# A minibinder against Spirochaetota endonuclease III

This site poses a problem of mixed chemistry: arginine side chains, which suit acidic partners, sit among hydrophobic groups and exposed backbone. A binder has to accommodate all three in a small space. The target is the DNA repair enzyme endonuclease III from Spirochaetota, and the binder is a 69-residue miniprotein.

Target sequence: MNRDLLSAMVVERLLQAWPKAETLLRHDNCYQLMIAVILSSRTTDAQVNVVTEKLFRRFPDAKSLAEADGEEVEDLIHSVGFYRVKARHIVAAAAALLEKFDGSVPESMEELLMIPGLGRKGANVVLGDCFGKPAIIVDTHFGRVVRRIGLSDSENPAIVEREVKSLIPSADQTDFSMAANLHGRYVCLSRNPRCSECVVQDVCRYFSDRNRSSDDR

Starting binder: MPPLSEEEIEEIVRVLHEMGLRDLIDLPDEVVEEYGITDIDVKGGRVYLYVMYEGREERVDITEVMRRR

Predicted starting complex, target first:
Amino acid sequence: MNRDLLSAMVVERLLQAWPKAETLLRHDNCYQLMIAVILSSRTTDAQVNVVTEKLFRRFPDAKSLAEADGEEVEDLIHSVGFYRVKARHIVAAAAALLEKFDGSVPESMEELLMIPGLGRKGANVVLGDCFGKPAIIVDTHFGRVVRRIGLSDSENPAIVEREVKSLIPSADQTDFSMAANLHGRYVCLSRNPRCSECVVQDVCRYFSDRNRSSDDR
Amino acid sequence: MPPLSEEEIEEIVRVLHEMGLRDLIDLPDEVVEEYGITDIDVKGGRVYLYVMYEGREERVDITEVMRRR
């Protein structure tokens, strides 16, 4: 089976098994998403959601947050990890929106990486969710899943990203990244993968190789 | 008793200088885990590390070590 046909089947089945869920980070707009993503570094989404309800009520837009008293921001986000430096980052990020991007969250990776506290992984989340731009997010779970299925042979995340981007329609890339990650977390485990529960078992190179050895055929 | 030895502070400062201070939260995971770092702050011209020491978060001013270079 060529990779184009394989990828089409895998995308369809993984998106059905892991339908687009609401984002775990609560947000009403791209400003809120960007701030929540900055806060999510080294912290669970659940912990971020606890603080952002109050934070966004107090600072509903970039202007209000950019003008905020730093100690007030620290107090509002106190329960997230690294809250002191994050407070400085989100105030600075709001200021960057006003000063460099006309008050709007920018639409390119290069511009997003200029924002304090926003790394490449977080910028990919913003691009995918806010702008519908293709965003293949490669972590250890995603990489394991796509290598085992046969969509990539590389251990290099940048190469995996490029190869998978070429195989998957742009409209599906963000949802596929999430679905493949969840699949790796709950089904395609690092040890003892649950291949009997895997919706792509019949087209998986990893399973085929193990099954061929077992069948002695 | 200080939460970090002078040698430990110097190693952390070396890593911070190699990275630049632009993205303080991006310290390598091994550094954060090894030294129990829970936060970093730049306030009033000073640089502080926060570390978990004997079950408590302690603040360590690392400004002077950073300036020795």

On the target, S41, R42 and F82 lie in loops, while E74, Y83 through K86, R88 and H89 are helical. All structures and outcomes here come from computation, and none has been measured. Each mutant is compared with the parent, the best design up to that point. Changes are always to binder residues.

## The first strand and the loop around position 25

The first mutant is I37->Y + I40->D. Loop residue I37 rests against target F82, and I40, in the first strand, shares a backbone hydrogen bond with target V85. The predicted interaction loses a great deal of strength against the parent. No reliable bound arrangement emerges. A charge beside hydrophobic V85 may be costly, though the bulkier tyrosine could also contribute.

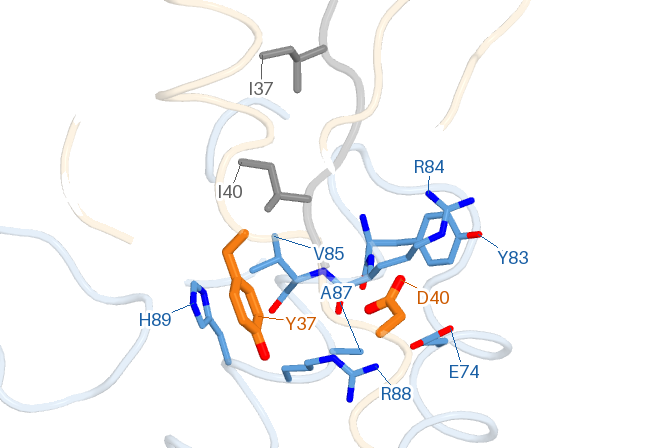
I37->Y + I40->D on the parent's pose near target R84, V85 and R88, with old side chains gray, new ones orange and target residues blue. Only one of the repeated predictions is pictured each time, with dashes for its possible hydrogen bonds; the text counts only contacts that most of the models share.

In D23->E + E57->Y, loop residue D23 has no lasting contact to give up, while E57, in the third strand, forms a salt bridge with target R84. Predicted affinity turns out far lower. The model cannot place this mutant with confidence. Tyrosine lacks the charge to pair with R84, which is a plausible cause.

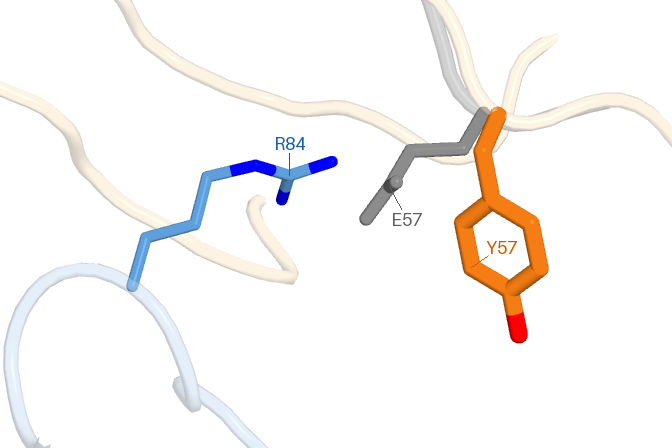
E57->Y beside target R84, overlaid on the parent's pose.

I25->K + D29->S alters a loop residue nestled among target S41, F82, V85, K86 and H89, and a second-helix aspartate paired with target R42. This mutant is expected to bind much more loosely, and its position is uncertain. Lysine probably suits the partly hydrophobic patch poorly, and serine cannot form the salt bridge.

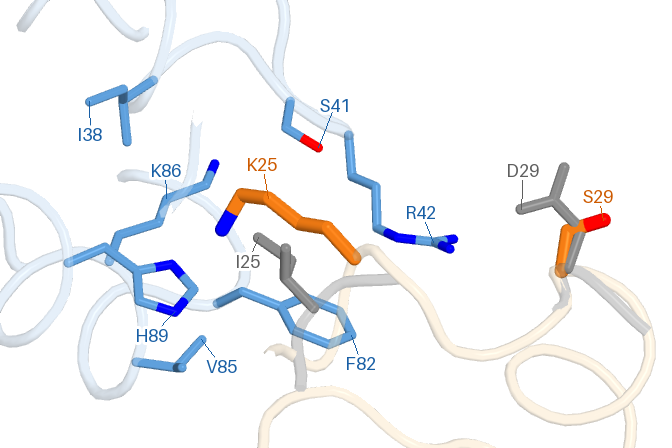
I25->K + D29->S on the parent's pose, near target R42, F82, V85 and H89.

I25->G + D39->N changes the same loop residue along with D39 in the first strand. D39 lies against target F82 and R84, forms a salt bridge with R84, and hydrogen bonds to the backbone of Y83, R84 and V85. The modelled interaction is far weaker than the parent's, with no settled placement. Glycine removes the packing side chain and asparagine removes the charge, so either could be responsible.

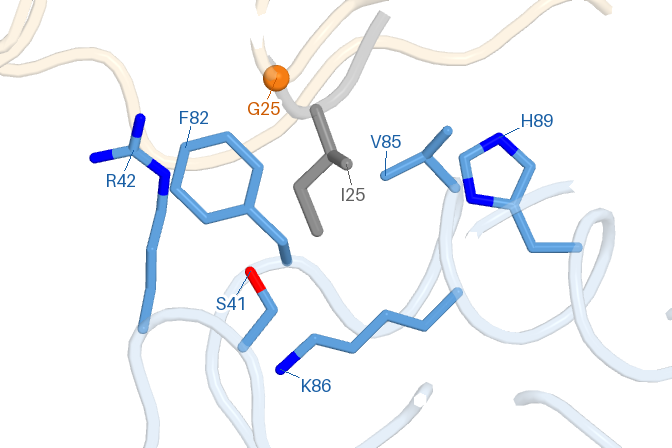
I25->G on the parent's pose, facing target S41, F82, V85 and H89.

I25->F + V42->E pairs another change at 25 with one in the first strand, where the backbone of V42 hydrogen bonds to target R88. Computed affinity comes out higher, and this mutant becomes the parent. F25 keeps the isoleucine's neighbours and its backbone hydrogen bond to target R42. E42 lies along R88, and binder I40 now leans on target V85. The ring may fill the patch better and the acid may complement R88, but their contributions cannot be separated.

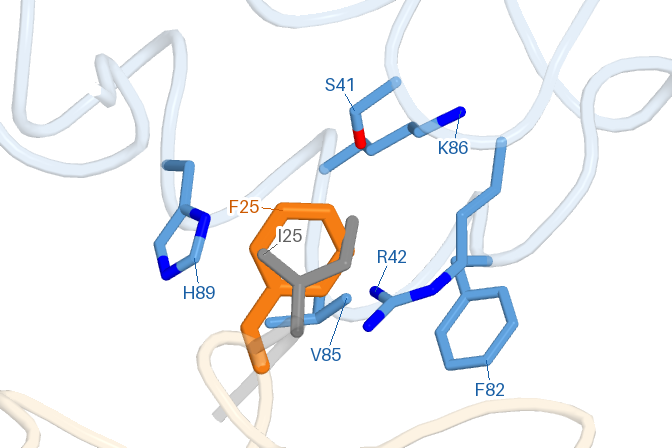
I25->F among target S41, R42, F82, V85, K86 and H89.

## Along the target helix

D41->E + K43->E changes two first-strand residues. D41 lies against target R84 and pairs with R88, close to the like charge of E74, while K43 only grazes R88. The prediction is for much looser binding. No dependable complex results. Added acid might seem suited to R88, but a longer side chain at 41 and a more negative strand may conflict with target E74.

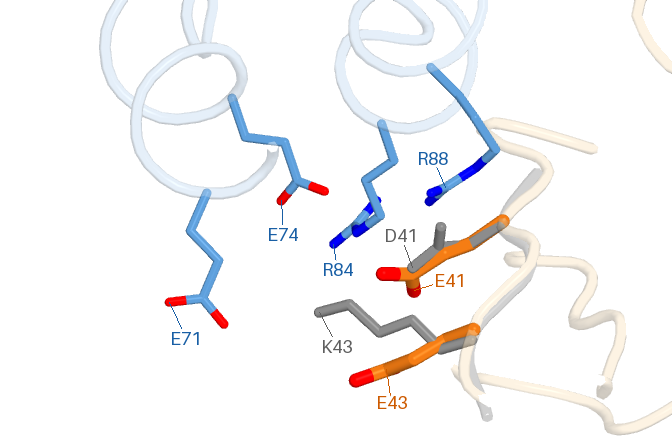
D41->E + K43->E on the parent's pose, near target E71, E74, R84 and R88.

V32->I + I40->M concerns second-helix V32, which touches target F82, and I40, which meets target V85 through both side chain and backbone. The interaction is predicted to gain strength, and both changes are carried forward. M40 keeps the V85 contacts and also reaches F82, while binder E42 gains a salt bridge with R88. I32 only brushes target R42 and F82, and binder I37 leaves F82. Flexible methionine plausibly spans the two hydrophobic residues well, although it is not tested alone.

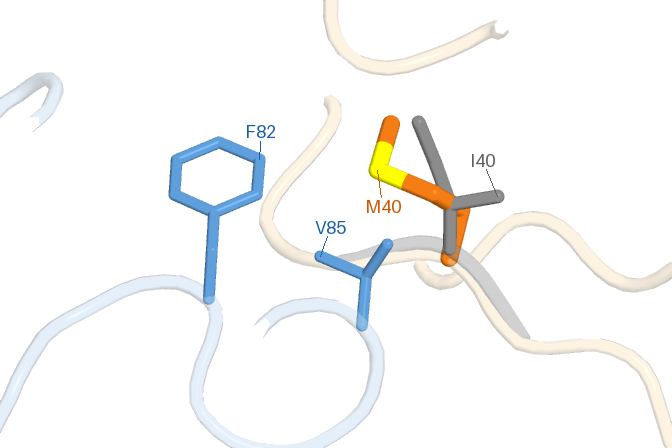
I40->M beside target F82 and V85, with the old binder overlaid on the new pose.

D39->E + D41->M replaces the aspartates on either side of M40. Both lie against target R84, and D39 also holds the target backbone. Modelled affinity falls sharply, and the binder finds no clear position. Glutamate keeps the charge at 39, but its extra carbon may misalign the hydrogen bonds. Methionine also removes an acid from beside R84.

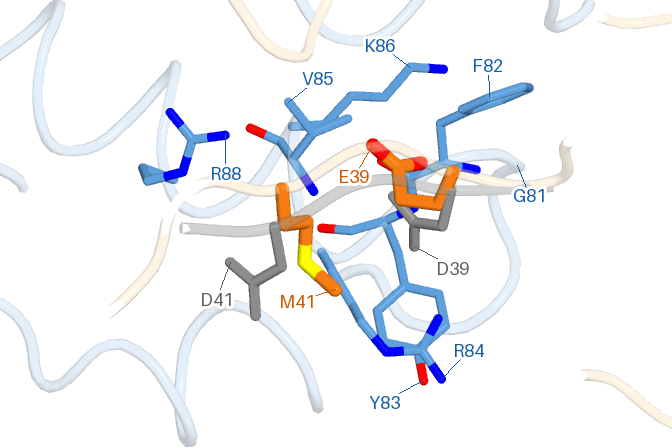
D39->E + D41->M on the parent's pose, along target G81 through K86 and R88.

## The edges of the interface

D26->E + L27->K falls in the loop after F25. D26 has no steady partner, and the backbone of L27 hydrogen bonds to target R42. This mutant is expected to bind far more loosely, and its docking is unresolved. Lysine could still supply that backbone bond, so a disturbed loop or repulsion from R42 is a likelier explanation.

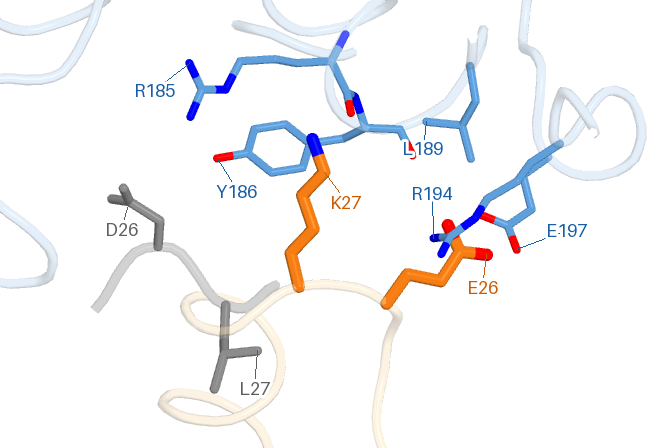
D26->E + L27->K on the parent's pose, with target R185, Y186, L189, R194 and E197.

T38->R + E57->K changes a first-strand threonine that skims target F82, and the glutamate paired with target R84. The computed interaction loses much of its strength. There is no trustworthy complex to inspect, but trading a salt bridge for added positive charge near R84 is probably unfavorable.

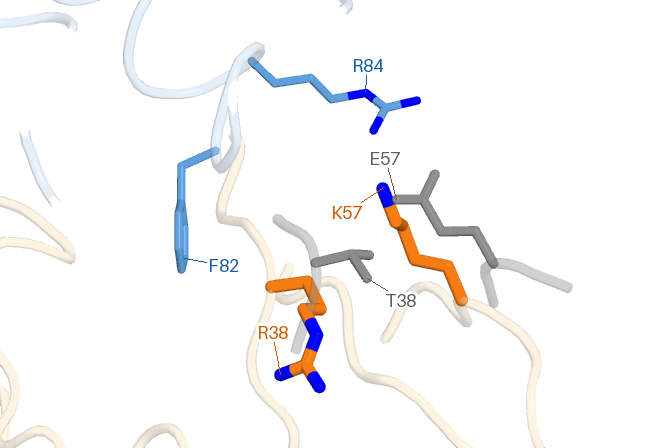
T38->R + E57->K near target F82 and R84.

D39->E + E57->A alters both binder residues that form salt bridges with target R84. Predicted affinity turns out far lower, again without a well-defined placement. Alanine cannot pair with the arginine. Both mutants carrying E39 fare badly, which suggests that length matters there, though each includes another change.

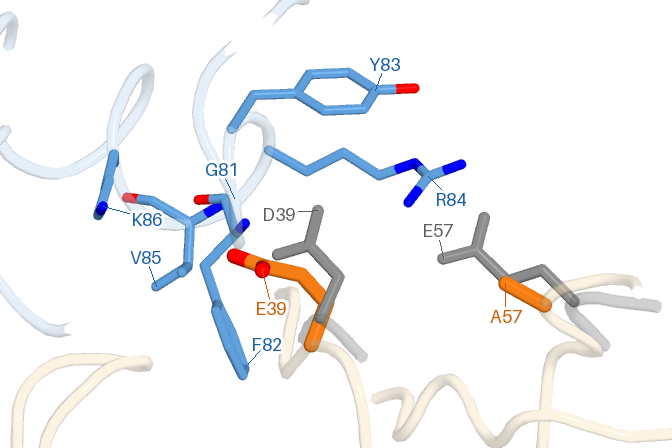
D39->E + E57->A on the parent's pose, near target F82, Y83, R84 and V85.

L16->Y + H17->R lies in the first helix, where neither residue has a steady contact with the target. This mutant is predicted to bind more tightly and becomes the parent. The new side chains also stay clear of the target, and binder E42 loses its salt bridge with R88. The contacts do not explain the gain.

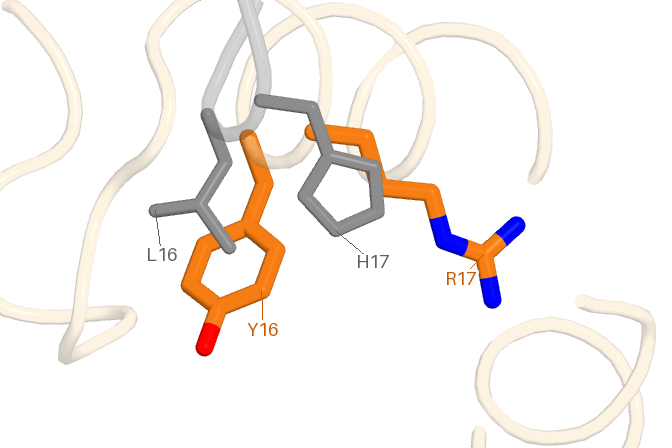
L16->Y + H17->R, with no target residue close enough to be drawn.

## The hydrophobic patch around target F82 and V85

F25->I + M40->Y restores the starting residue at 25, where phenylalanine touches target S41, R42, F82, V85 and H89. It also replaces the methionine spanning F82 and V85. The modelled interaction loses strength against the parent. I25 keeps only its F82 contact and backbone bond to R42. Y40 holds V85 but loses F82, which binder I37 touches again. Less complete coverage of the patch is the likely cost.

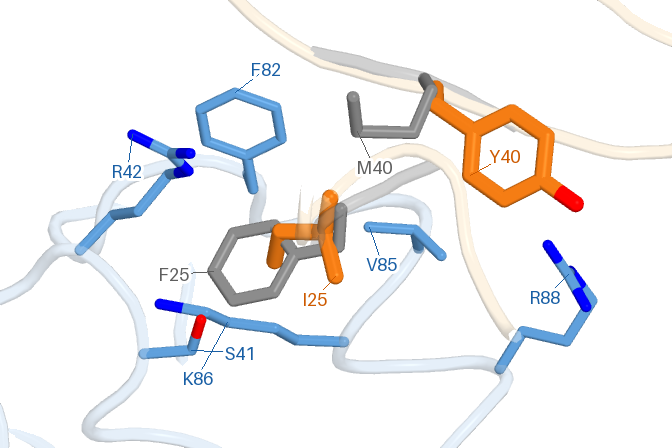
F25->I + M40->Y near target R42, F82 and V85, with the old binder overlaid on the new pose.

M40->Y + E42->K replaces that methionine again, together with a glutamate now only marginally in contact with target R88. Computed affinity comes out much lower. Y40 again gives up F82 as binder I37 returns to it, and binder F25 loses its side-chain contact with target R42. K42 just reaches R88, so like-charge repulsion may add to a poorer fit at 40.

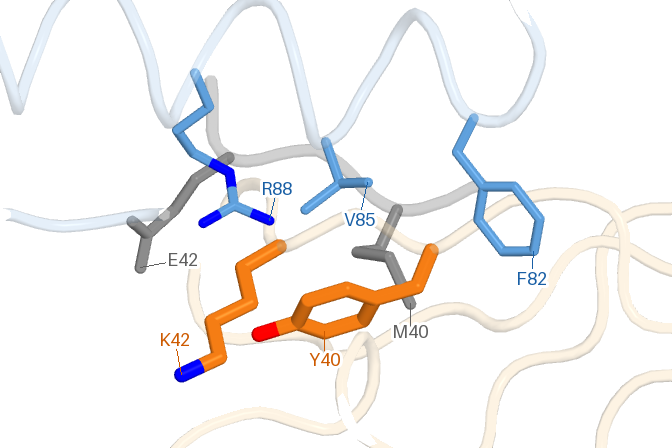
M40->Y + E42->K beside target F82, V85 and R88.

## Around the target's R84 and R42

T38->M + E57->W replaces the threonine at the fringe of target F82 and the glutamate paired with R84. The prediction is for far looser binding. M38 gets no better hold on F82, and W57 makes only glancing contact with R84. The added bulk apparently offers little in return for the salt bridge.

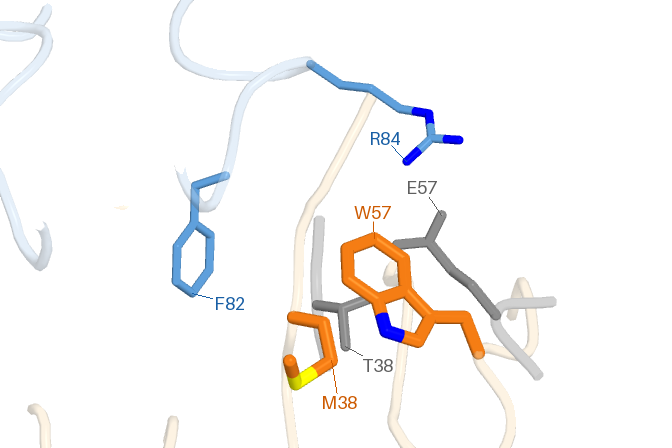
T38->M + E57->W next to target F82 and R84.

Y50->H + E57->R changes two neighbours of target R84: the second-strand tyrosine resting against it and, again, the glutamate. The predicted interaction is weaker than the parent's. H50 still lies against R84, but R57 has no steady contact. Binder D41 is no longer close to target E74, yet any relief seems insufficient to offset the missing salt bridge.

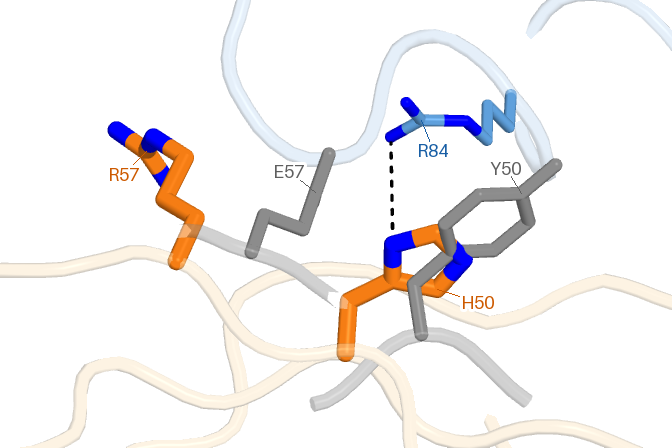
Y50->H + E57->R around target R84.

I32->Y + Y50->Q changes the isoleucine that brushes target R42 and F82, and the tyrosine against R84. Modelled affinity drops steeply. Y32 makes fuller contact with R42 and F82, and Q50 still touches R84, so the contacts alone do not account for the result. Crowding at 32 or loss of the ring beside the arginine are possibilities.

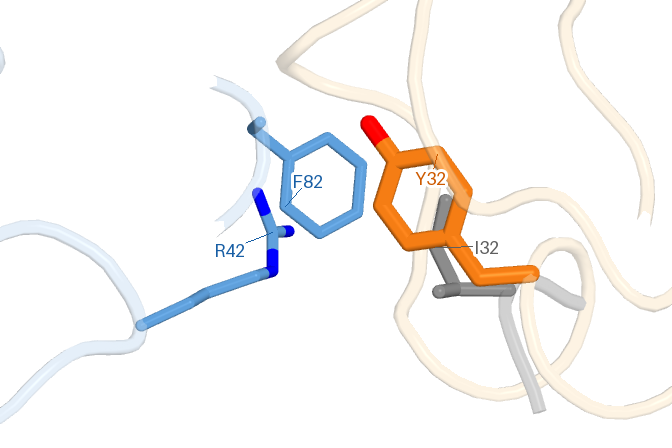
I32->Y between target R42 and F82.

D29->S + E57->H replaces the acids paired with target R42 and R84, respectively. This mutant is expected to bind more loosely. S29 hydrogen bonds to R42, H57 has no lasting partner, and binder Y50 gains a hydrogen bond to R84. These neutral bonds probably make up for the salt bridges only in part.

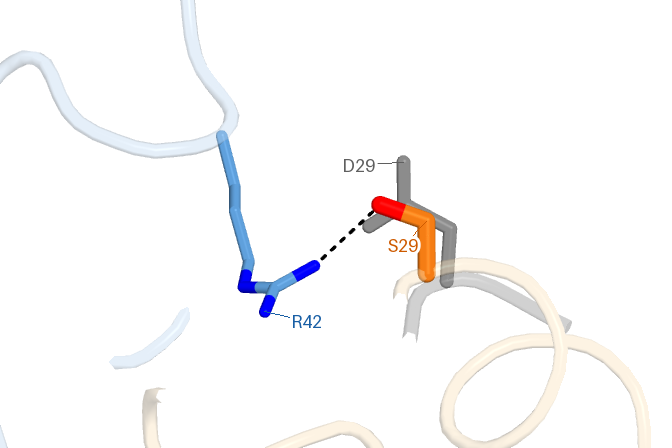
D29->S facing target R42.

## The best design and what the site favors

The best design is the parent produced by L16->Y + H17->R, which also carries I25->F, V32->I, I40->M and V42->E. It is predicted to bind far better than the starting binder, with a confidently modelled interface.

Final binder: MPPLSEEEIEEIVRVYREMGLRDLFDLPDEVIEEYGITDMDEKGGRVYLYVMYEGREERVDITEVMRRR

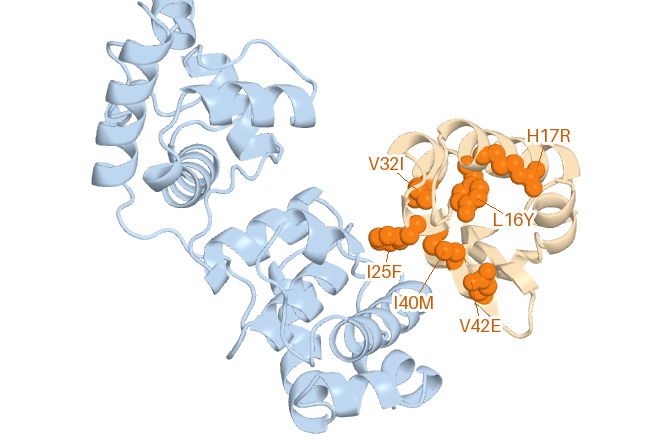
The whole final complex, with the target pale blue, the binder pale orange and side chains that differ from the start as orange spheres.

Because the changes come in pairs, preferences at single positions remain inferences. The predictions favor a hydrophobic center, with phenylalanine at binder position 25 and flexible methionine at 40 covering target F82 and V85. Backbone hydrogen bonds from binder positions 25 and 27 to target R42, and from 40 to V85, hold this center in place. Binder D23 adds a hydrogen bond to target H89.

Around the center, the predictions favor well-placed acids on the binder: short D39 against the target's helix backbone and R84, E57 also paired with R84, and D29 paired with R42. Binder D41 and aromatic Y50 complete the surroundings of R84.

The predictions argue against replacing E57 or lengthening or neutralizing D39. They also disfavor lysine or glycine at 25, aspartate or tyrosine at 40, more positive charge facing the target's arginines, and more acid toward target E74.